# Side-chain swaps in a minibinder for sarcosine oxidase subunit gamma

The target is sarcosine oxidase subunit gamma from Hellea sp., possibly a single domain of it.

Target sequence: MPNLNKKTAINKYRKTFKNIEIYEGPPEEIISLSSSLNDVEAFKIKFKSIFGIYPPKPNEMKDFKDGQVLWSGQGQYFLFMNTDDQYLDTRIAKEFDGTAYSTLQSDAWATIIIEGSEIFKLLERTISLDLFNAEDYYASRTISFHVSVIVIKLNKNKVKIITPRTSSNSFLEALVQTATNVSLPCPKSGSIS

Starting binder sequence: SLSHLSPEEQRRVVERLAREVLEKAVREGNRQRAEEVMFAVSDWVMGGLDLEGFVAQMEWLLQ

The predicted pose of the binder on its target:
């Protein structure tokens, strides 16, 4: 489908707090892959033939030429691709026929980027995972603000959060409120006003 | 293909499989598997996982 007039989940939101920026991730197509248990090695071989890499291990994201892939559960992966191919889902489904089921998920999810030198002041109040000590490209499911999300540490200054589209505005509102609270100047006596 | 099931039939499949995997997880003390079932059900309810993908994931978790 052409992107003319396409409305994004959180309307290209962007806001800067002193050393923390929160914004909607760039447009990308999202495909869910659910591998078949019948022949796990056939799936891995097919995946490598298509993308040039083996599937990610648990809690891992990997780059490939046309995008990124993350592990989201046993036999479950998300592909993120920046493309305007309106037949992407049909191509991927055909490529993986017999080894995995694929579903176009682009309209089911919203992506939020949190970037800056002090993002862990925000993240420690938002995400119960130890993202500060995690390796780059660590990816995990968790619950944040009562929403089931996927969190990806892109690097020490940048985290990506994948939220259900239907919960994305309420999640964003809670996230922005928390970022506002942590960005307020702390009185020298330690009181918060 | 499971695409011809009615919404009610799909819900019954999801509920039966989720219960089976969750009961196994509890019996074995496997918290990670229990969490994965809950996330898969949530994804299916929210439209982020179709029935065939859900069934495939439950088969993985029953190993």
């Amino acid at each position: 489908m052409p992107n003319l007039n396409k409305k994004t989940a959180i309307n290209k939101y962007r806001k800067t707090f002193k050393n923390i920026e929160i914004y909607e991730g760039p447009p990308e197509e999202i495909i869910s892959l659910s591998s078949s248990l019948n022949d796990v090695e056939a799936f891995k071989i097919k995946f490598k033939s298509i993308f040039g890499i083996y599937p990610p291990k648990p809690n891992e994201m990997k780059d490939f030429k046309d995008g990124q892939v993350l592990w989201s559960g046993q036999g479950q992966y998300f592909l993120f691709m920046n493309t305007d191919d309106q037949y992407l889902d049909t191509r991927i489904a055909k490529e993986f026929d017999g080894t995995a089921y694929s579903t176009l998920q682009s309209d089911a999810w919203a992506t939020i980027i949190i970037e800056g030198s002090e993002i862990f002041k925000l993240l420690e109040r938002t995400i119960s995972l130890d993202l500060f000590n995690a390796e780059d490209y660590y990816a995990s499911r968790t619950i944040s603000f009562h929403v089931s999300v996927i969190v990806i540490k892109l690097n020490k200054n940048k985290v990506k959060i994948i939220t259900p589209r239907t919960s994305s505005n309420s999640f964003l509102e809670a996230l922005v409120q928390t970022a506002t609270n942590v960005s307020l100047p702390c009185p020298k006596s330690g009181s918060i006003s | 293909s499971l695409s011809h099931l009615s919404p009610e039939e799909q819900r019954r499949v999801v509920e039966r499989l989720a219960r089976e995997v969750l009961e196994k997880a509890v019996r074995e003390g496997n918290r990670q598997r229990a969490e994965e079932v809950m996330f898969a059900v949530s994804d299916w309810v929210m439209g982020g996982l179709d029935l065939e993908g859900f069934v495939a994931q439950m088969e993985w978790l029953l190993q």

Every structure and outcome here is computed, and none has been checked by experiment.

## E59F

What happens when phenylalanine replaces glutamate in the binder's third helix?

Prediction: E59F destabilizes the complex. Neither the starting design nor this mutant settles into a reliable position on the target, so contacts cannot explain the difference.

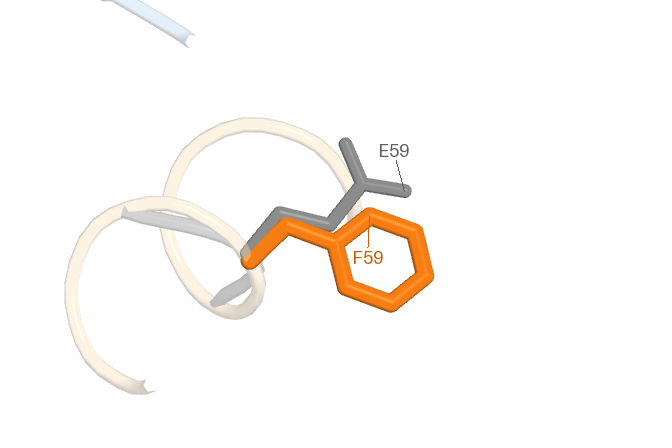
E59F, with no target residue close enough to draw; close-ups show the old side chain in gray, the new one in orange and target residues in blue. Throughout, dashed lines are the polar contacts of just the one model drawn; only those that persist from model to model count as bonds in the text.

## E36L

How does leucine do in place of glutamate in the second helix?

Prediction: E36L makes the complex less stable. The swap trades a charge for a hydrocarbon side chain, but with the binder's placement still uncertain, the cause is unclear.

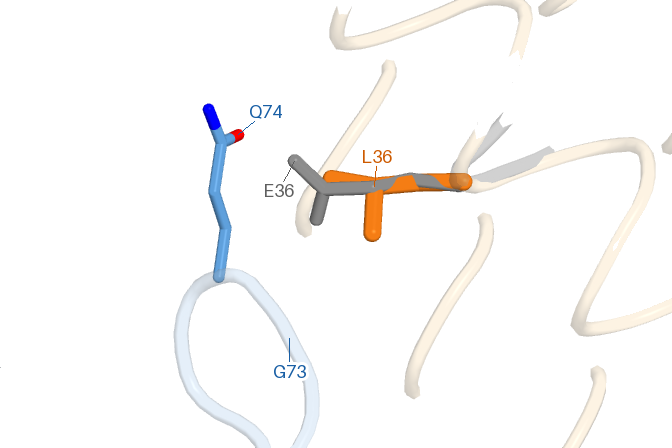
E36L with the target's G73 and Q74.

## Q63S

What about shortening the binder's last residue to serine?

Prediction: Stability falls with Q63S. Serine is polar like glutamine but has less reach, and again there is no dependable model of the interface to say whether that matters.

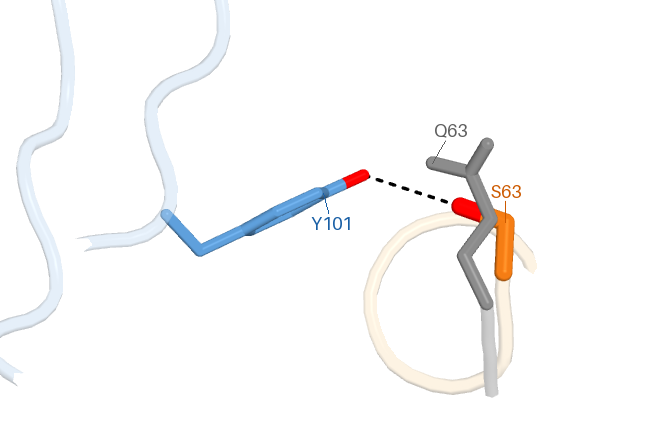
Q63S in an overlay, with the target's Y101.

## F39D

What if an aromatic ring in the second helix becomes a short acid?

Prediction: F39D is destabilizing. Aspartate gives up hydrophobic surface and is less suited to a helix, though neither version docks clearly enough to test those explanations.

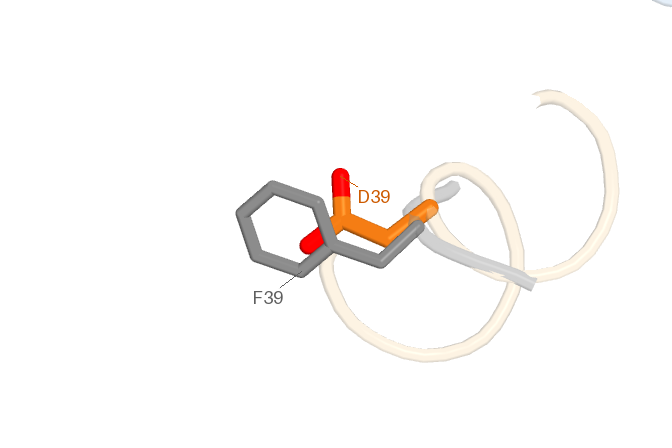
F39D in an overlay, with no target residue near enough to draw.

## L61M

How does methionine compare with leucine near the end of the third helix?

Prediction: L61M also destabilizes the complex. The chemical change is mild and the binding mode remains unresolved, so no contact accounts for it. The starting sequence is still the best design so far.

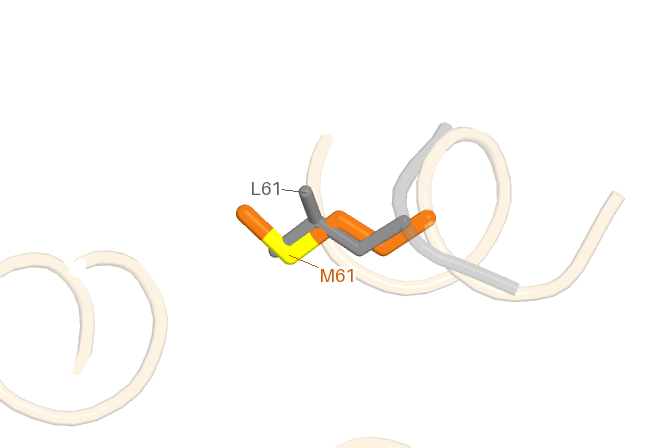
L61M in an overlay, with no target residue in drawing range.

## S42E

What does glutamate do in place of serine in the second helix?

Prediction: S42E strongly stabilizes the complex. The binder now takes up a well-defined position, with E42 hydrogen bonding to S148 on a target strand. Glutamate's extra length plausibly reaches a partner that serine cannot, and the target's nearby R141 may favor its negative charge. This mutant becomes the best design so far.

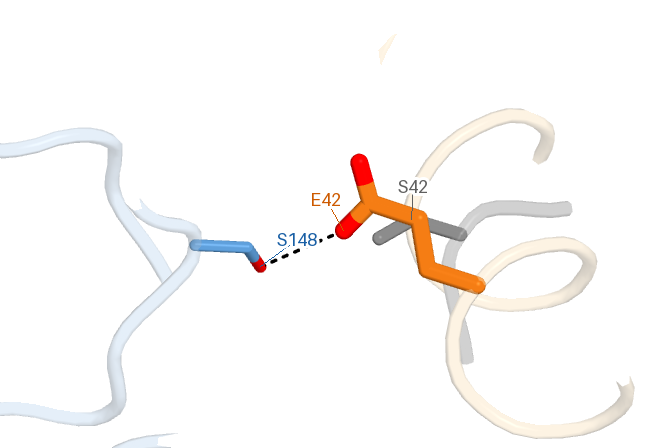
S42E with the target's S148.

## Q57H

How does histidine fare in place of glutamine in the third helix?

Prediction: Q57H greatly destabilizes the complex. The binder's Q57 lies against Q76 on a target strand, and with histidine the model can no longer place the binder reliably. A rigid ring may fit poorly where a flexible amide can adjust.

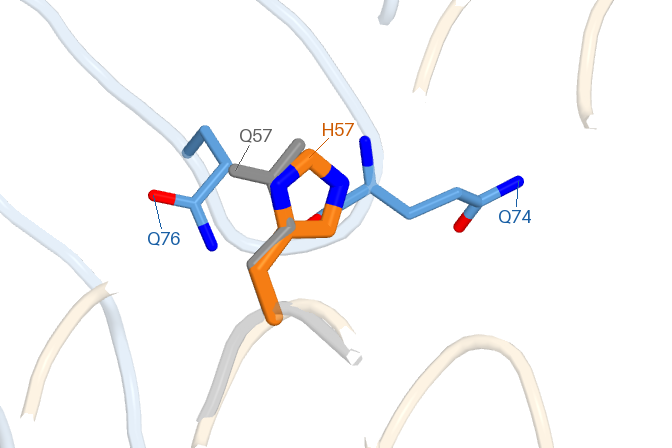
Q57H in an overlay, with the target's Q74 and Q76.

## L49Q

What if a leucine in the loop between the second and third helices becomes glutamine?

Prediction: Stability drops sharply with L49Q. The binder's L49 only grazes the target's S32, S34, Q76, T103 and Q105, yet the mutant loses its defined placement. Such light contacts explain little, so leucine may instead help hold the binder's loop in shape.

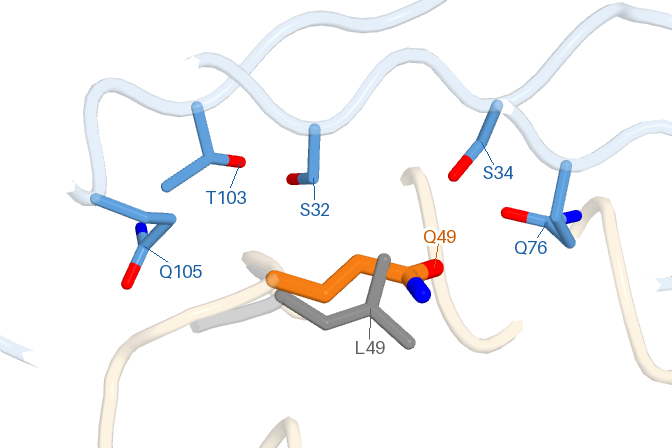
L49Q in an overlay, with the target's S32, S34, Q76, T103 and Q105.

## A56G

What is the effect of removing one methyl group from the third helix?

Prediction: A56G is strongly destabilizing. The binder's A56 rests against the target's Y101, whereas the glycine mutant has no clear binding mode. Glycine offers the ring no side chain and tends to loosen helices, and either effect could be responsible.

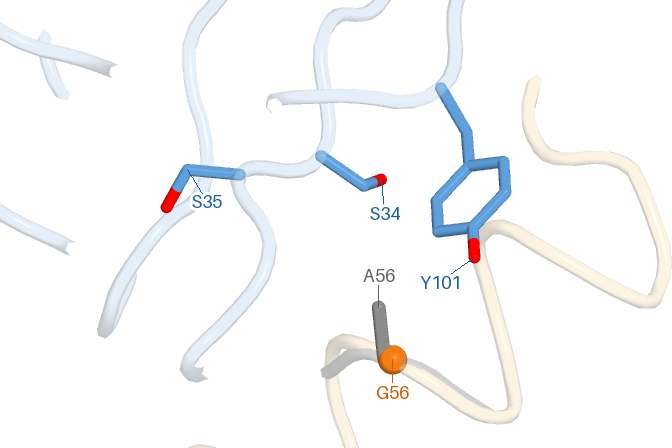
A56G in an overlay, with the target's S34, S35 and Y101.

## E36Q + D50L

What happens when two acids, one in the second helix and one in the following loop, become neutral?

Prediction: Together they stabilize the complex. The binder's Q36 keeps the hydrogen bond that E36 makes to the backbone of the target's Q74, and adds packing against G73 and Q74. Position 50 keeps its backbone hydrogen bond to the target's T103. Elsewhere, the binder's Q57 gains hydrogen bonds to the target's S34 and Q76.

Neutral side chains may be easier to bury against these uncharged residues, but neither swap can be credited alone. Both join S42E in the best design so far.

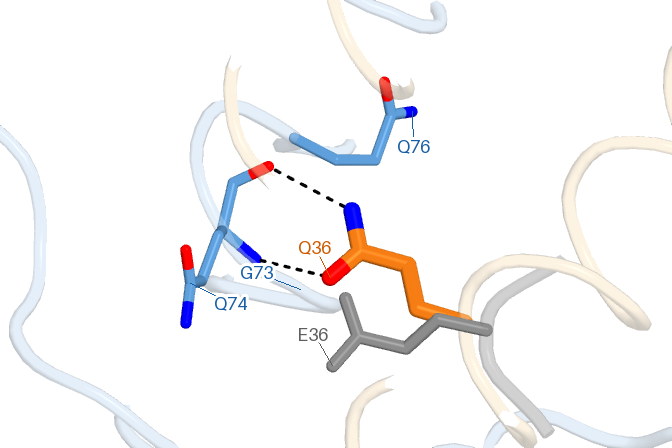
E36Q with the target's G73, Q74 and Q76.

## E36Q + S42E + D50L with M46H

What does histidine do in place of methionine late in the second helix?

Prediction: The complex gains stability with M46H. The binder's M46 packs against the target's W109 and P164. H46 keeps the P164 contact and hydrogen bonds to T166, which probably suits a spot with both nonpolar surface and a hydroxyl group.

The interface also shifts. The binder's D43 now leans on W109, L50 packs against T103, and the G53 backbone bonds to S34. Hydrogen bonds from the binder's G48 backbone to Q105 and from Q57 to S34 are lost. M46H is carried forward.

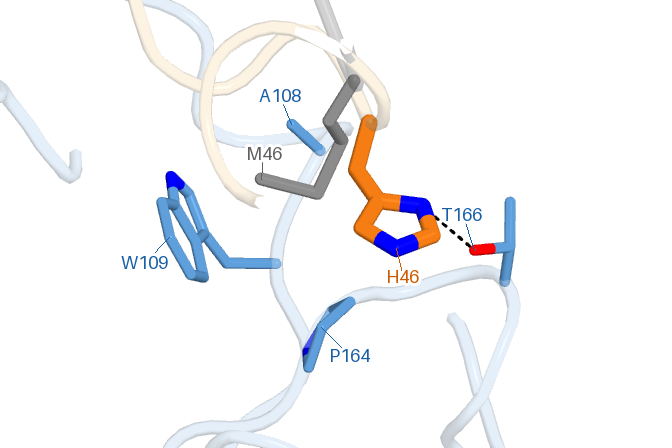
M46H with the target's A108, W109, P164 and T166.

## H46Y + A56L

How do larger side chains fare at one site in each of the second and third helices?

Prediction: This pair greatly destabilizes the complex. The binder's H46 contacts the target's P164 and T166, and A56 contacts Y101, but the mutant cannot be placed with confidence. Crowding at either site could be the cause. Given the glycine result, position 56 may need something close to alanine's size, though leucine is not tested alone.

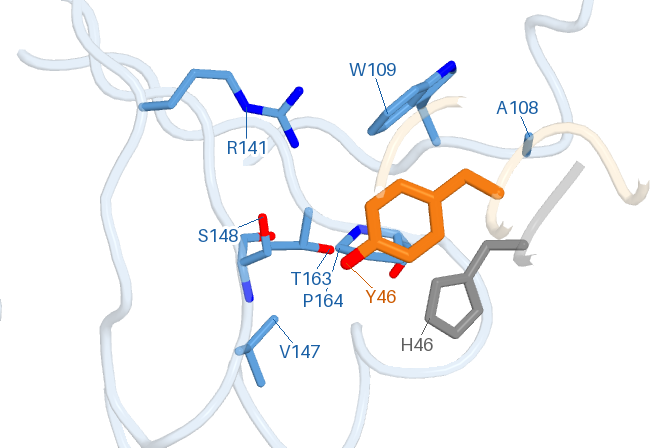
H46Y in an overlay, with target residues including W109, R141, S148 and P164.

## G47S + G48I

What if both glycines in the loop after the second helix acquire side chains?

Prediction: The complex becomes much less stable. Both glycines brush the target around T103, Q105 and A108. In the mutant, the S47 backbone hydrogen bonds to the target's Y101, and I48 packs against S32, F78 and Q105. However, the binder's D43 leaves W109, and L50 loses both its packing and its backbone bond with T103.

Glycine allows turns that other residues resist, so the loop may be reshaped, gaining contacts at the expense of more useful ones.

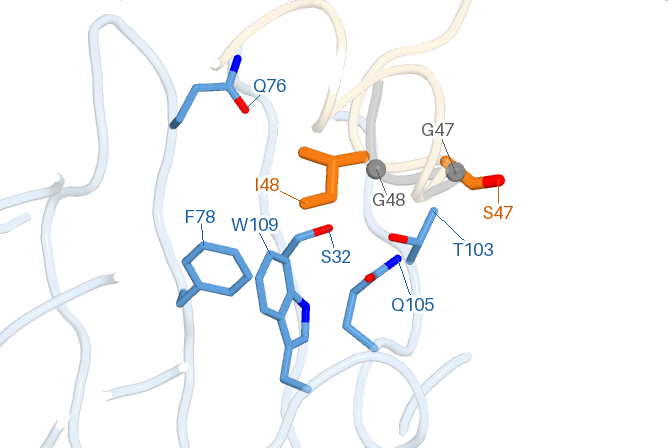
G47S + G48I in an overlay, with the target's S32, Q76, F78, T103, Q105 and W109.

## Q63N

What does a shorter amide do at the binder's C-terminus?

Prediction: Q63N leaves stability essentially unchanged. Both side chains rest against the target's L37, so one methylene seems to matter little here. The best design so far keeps Q63.

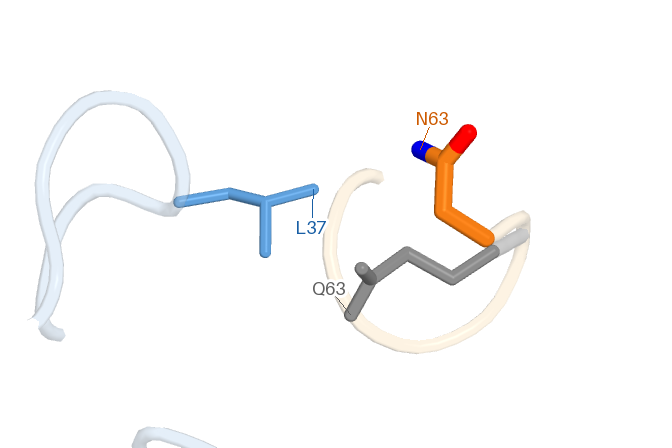
Q63N with the target's L37.

## E42K + E59A

What happens when one glutamate in the second helix becomes lysine and another in the third becomes alanine?

Prediction: The two swaps strongly destabilize the complex, and the binder's placement becomes uncertain. E42 hydrogen bonds to the target's S148, while E59 only skims L37. The charge reversal near the target's R141 is the likelier cause, consistent with the S42E result, but E59A may contribute.

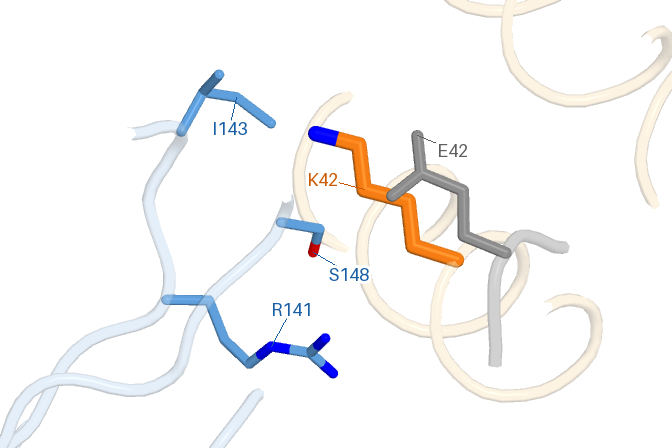
E42K in an overlay, with the target's R141, I143 and S148.

## F39L

How does leucine compare with phenylalanine in the second helix?

Prediction: F39L brings a large loss of stability. The binder's F39 lies across the target's R141, T142, I143 and S148, and with leucine no reliable docking remains. Since aspartate also does poorly here in the starting design, the broad, flat ring may matter beyond simply being hydrophobic.

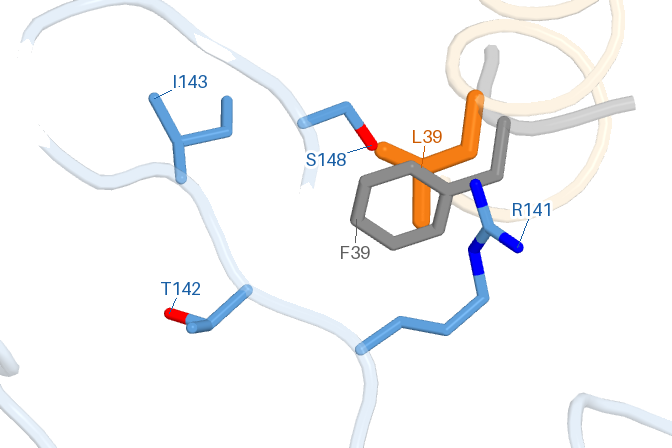
F39L with the target's R141, T142, I143 and S148.

## L49M + E59V

What about methionine in the binder's loop together with valine in the third helix?

Prediction: This mutant is far less stable in the complex. M49 grazes the target's Q76 and Q105 as well as leucine's neighbors S32, S34 and T103, and V59 packs against L37 where glutamate hardly reaches it. Yet the binder loses D43's packing on W109, L50's packing on T103 and the G53 backbone bond to S34.

As with L49Q, the loop may depend on leucine's shape, although valine's poor fit to helices could also play a part.

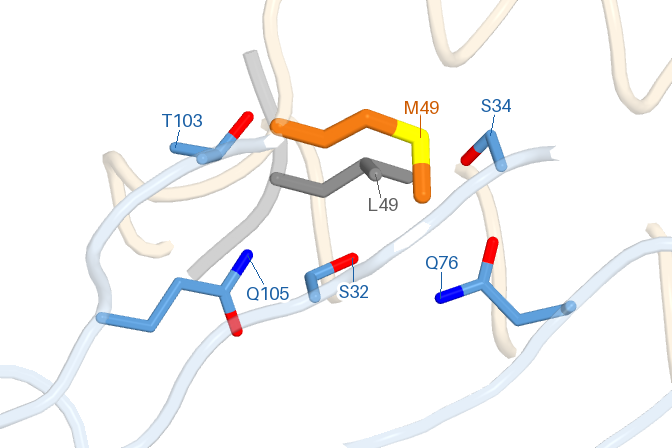
L49M with the target's S32, S34, Q76, T103 and Q105.

## What this target wants from a binder

The best design overall is E36Q + S42E + M46H + D50L. It has a confidently modelled interface and is predicted to form a far more stable complex than the starting design.

Final binder sequence: SLSHLSPEEQRRVVERLAREVLEKAVREGNRQRAEQVMFAVEDWVHGGLLLEGFVAQMEWLLQ

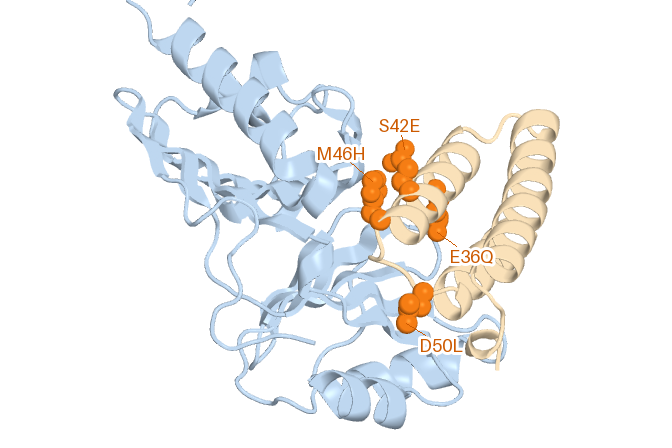
The whole final complex, with the target in pale blue, the binder in pale orange and the side chains that differ from the start as orange spheres.

On the binder's second helix, the predictions favor an aromatic ring at 39 against the target's R141 to I143, glutamate at 42 for S148, and histidine at 46 for P164 and T166. The binder's D43 forms a salt bridge with R141 and packs against W109. Neutral Q36, beside the target's Q74, and L50, beside T103, are favored as a pair.

On the third helix, they favor alanine at 56 against the target's Y101 and a flexible amide at 57 against Q76. The binder's E52 also meets Y101, G53 bonds through its backbone to S34, and W60 hydrogen bonds to S35 while packing among L37, V40, Q74 and G75. Those three positions and D43 are never varied, so their preferences are unknown. Position 63 accepts either amide.

The predictions argue against shrinking the binder's F39 or A56, or putting histidine at 57. Less certainly, because the swaps come in pairs, they disfavor a positive charge at 42 and extra bulk at 46 or 56. They also favor keeping G47, G48 and L49, which touch the target only lightly but appear to position the contacts around them.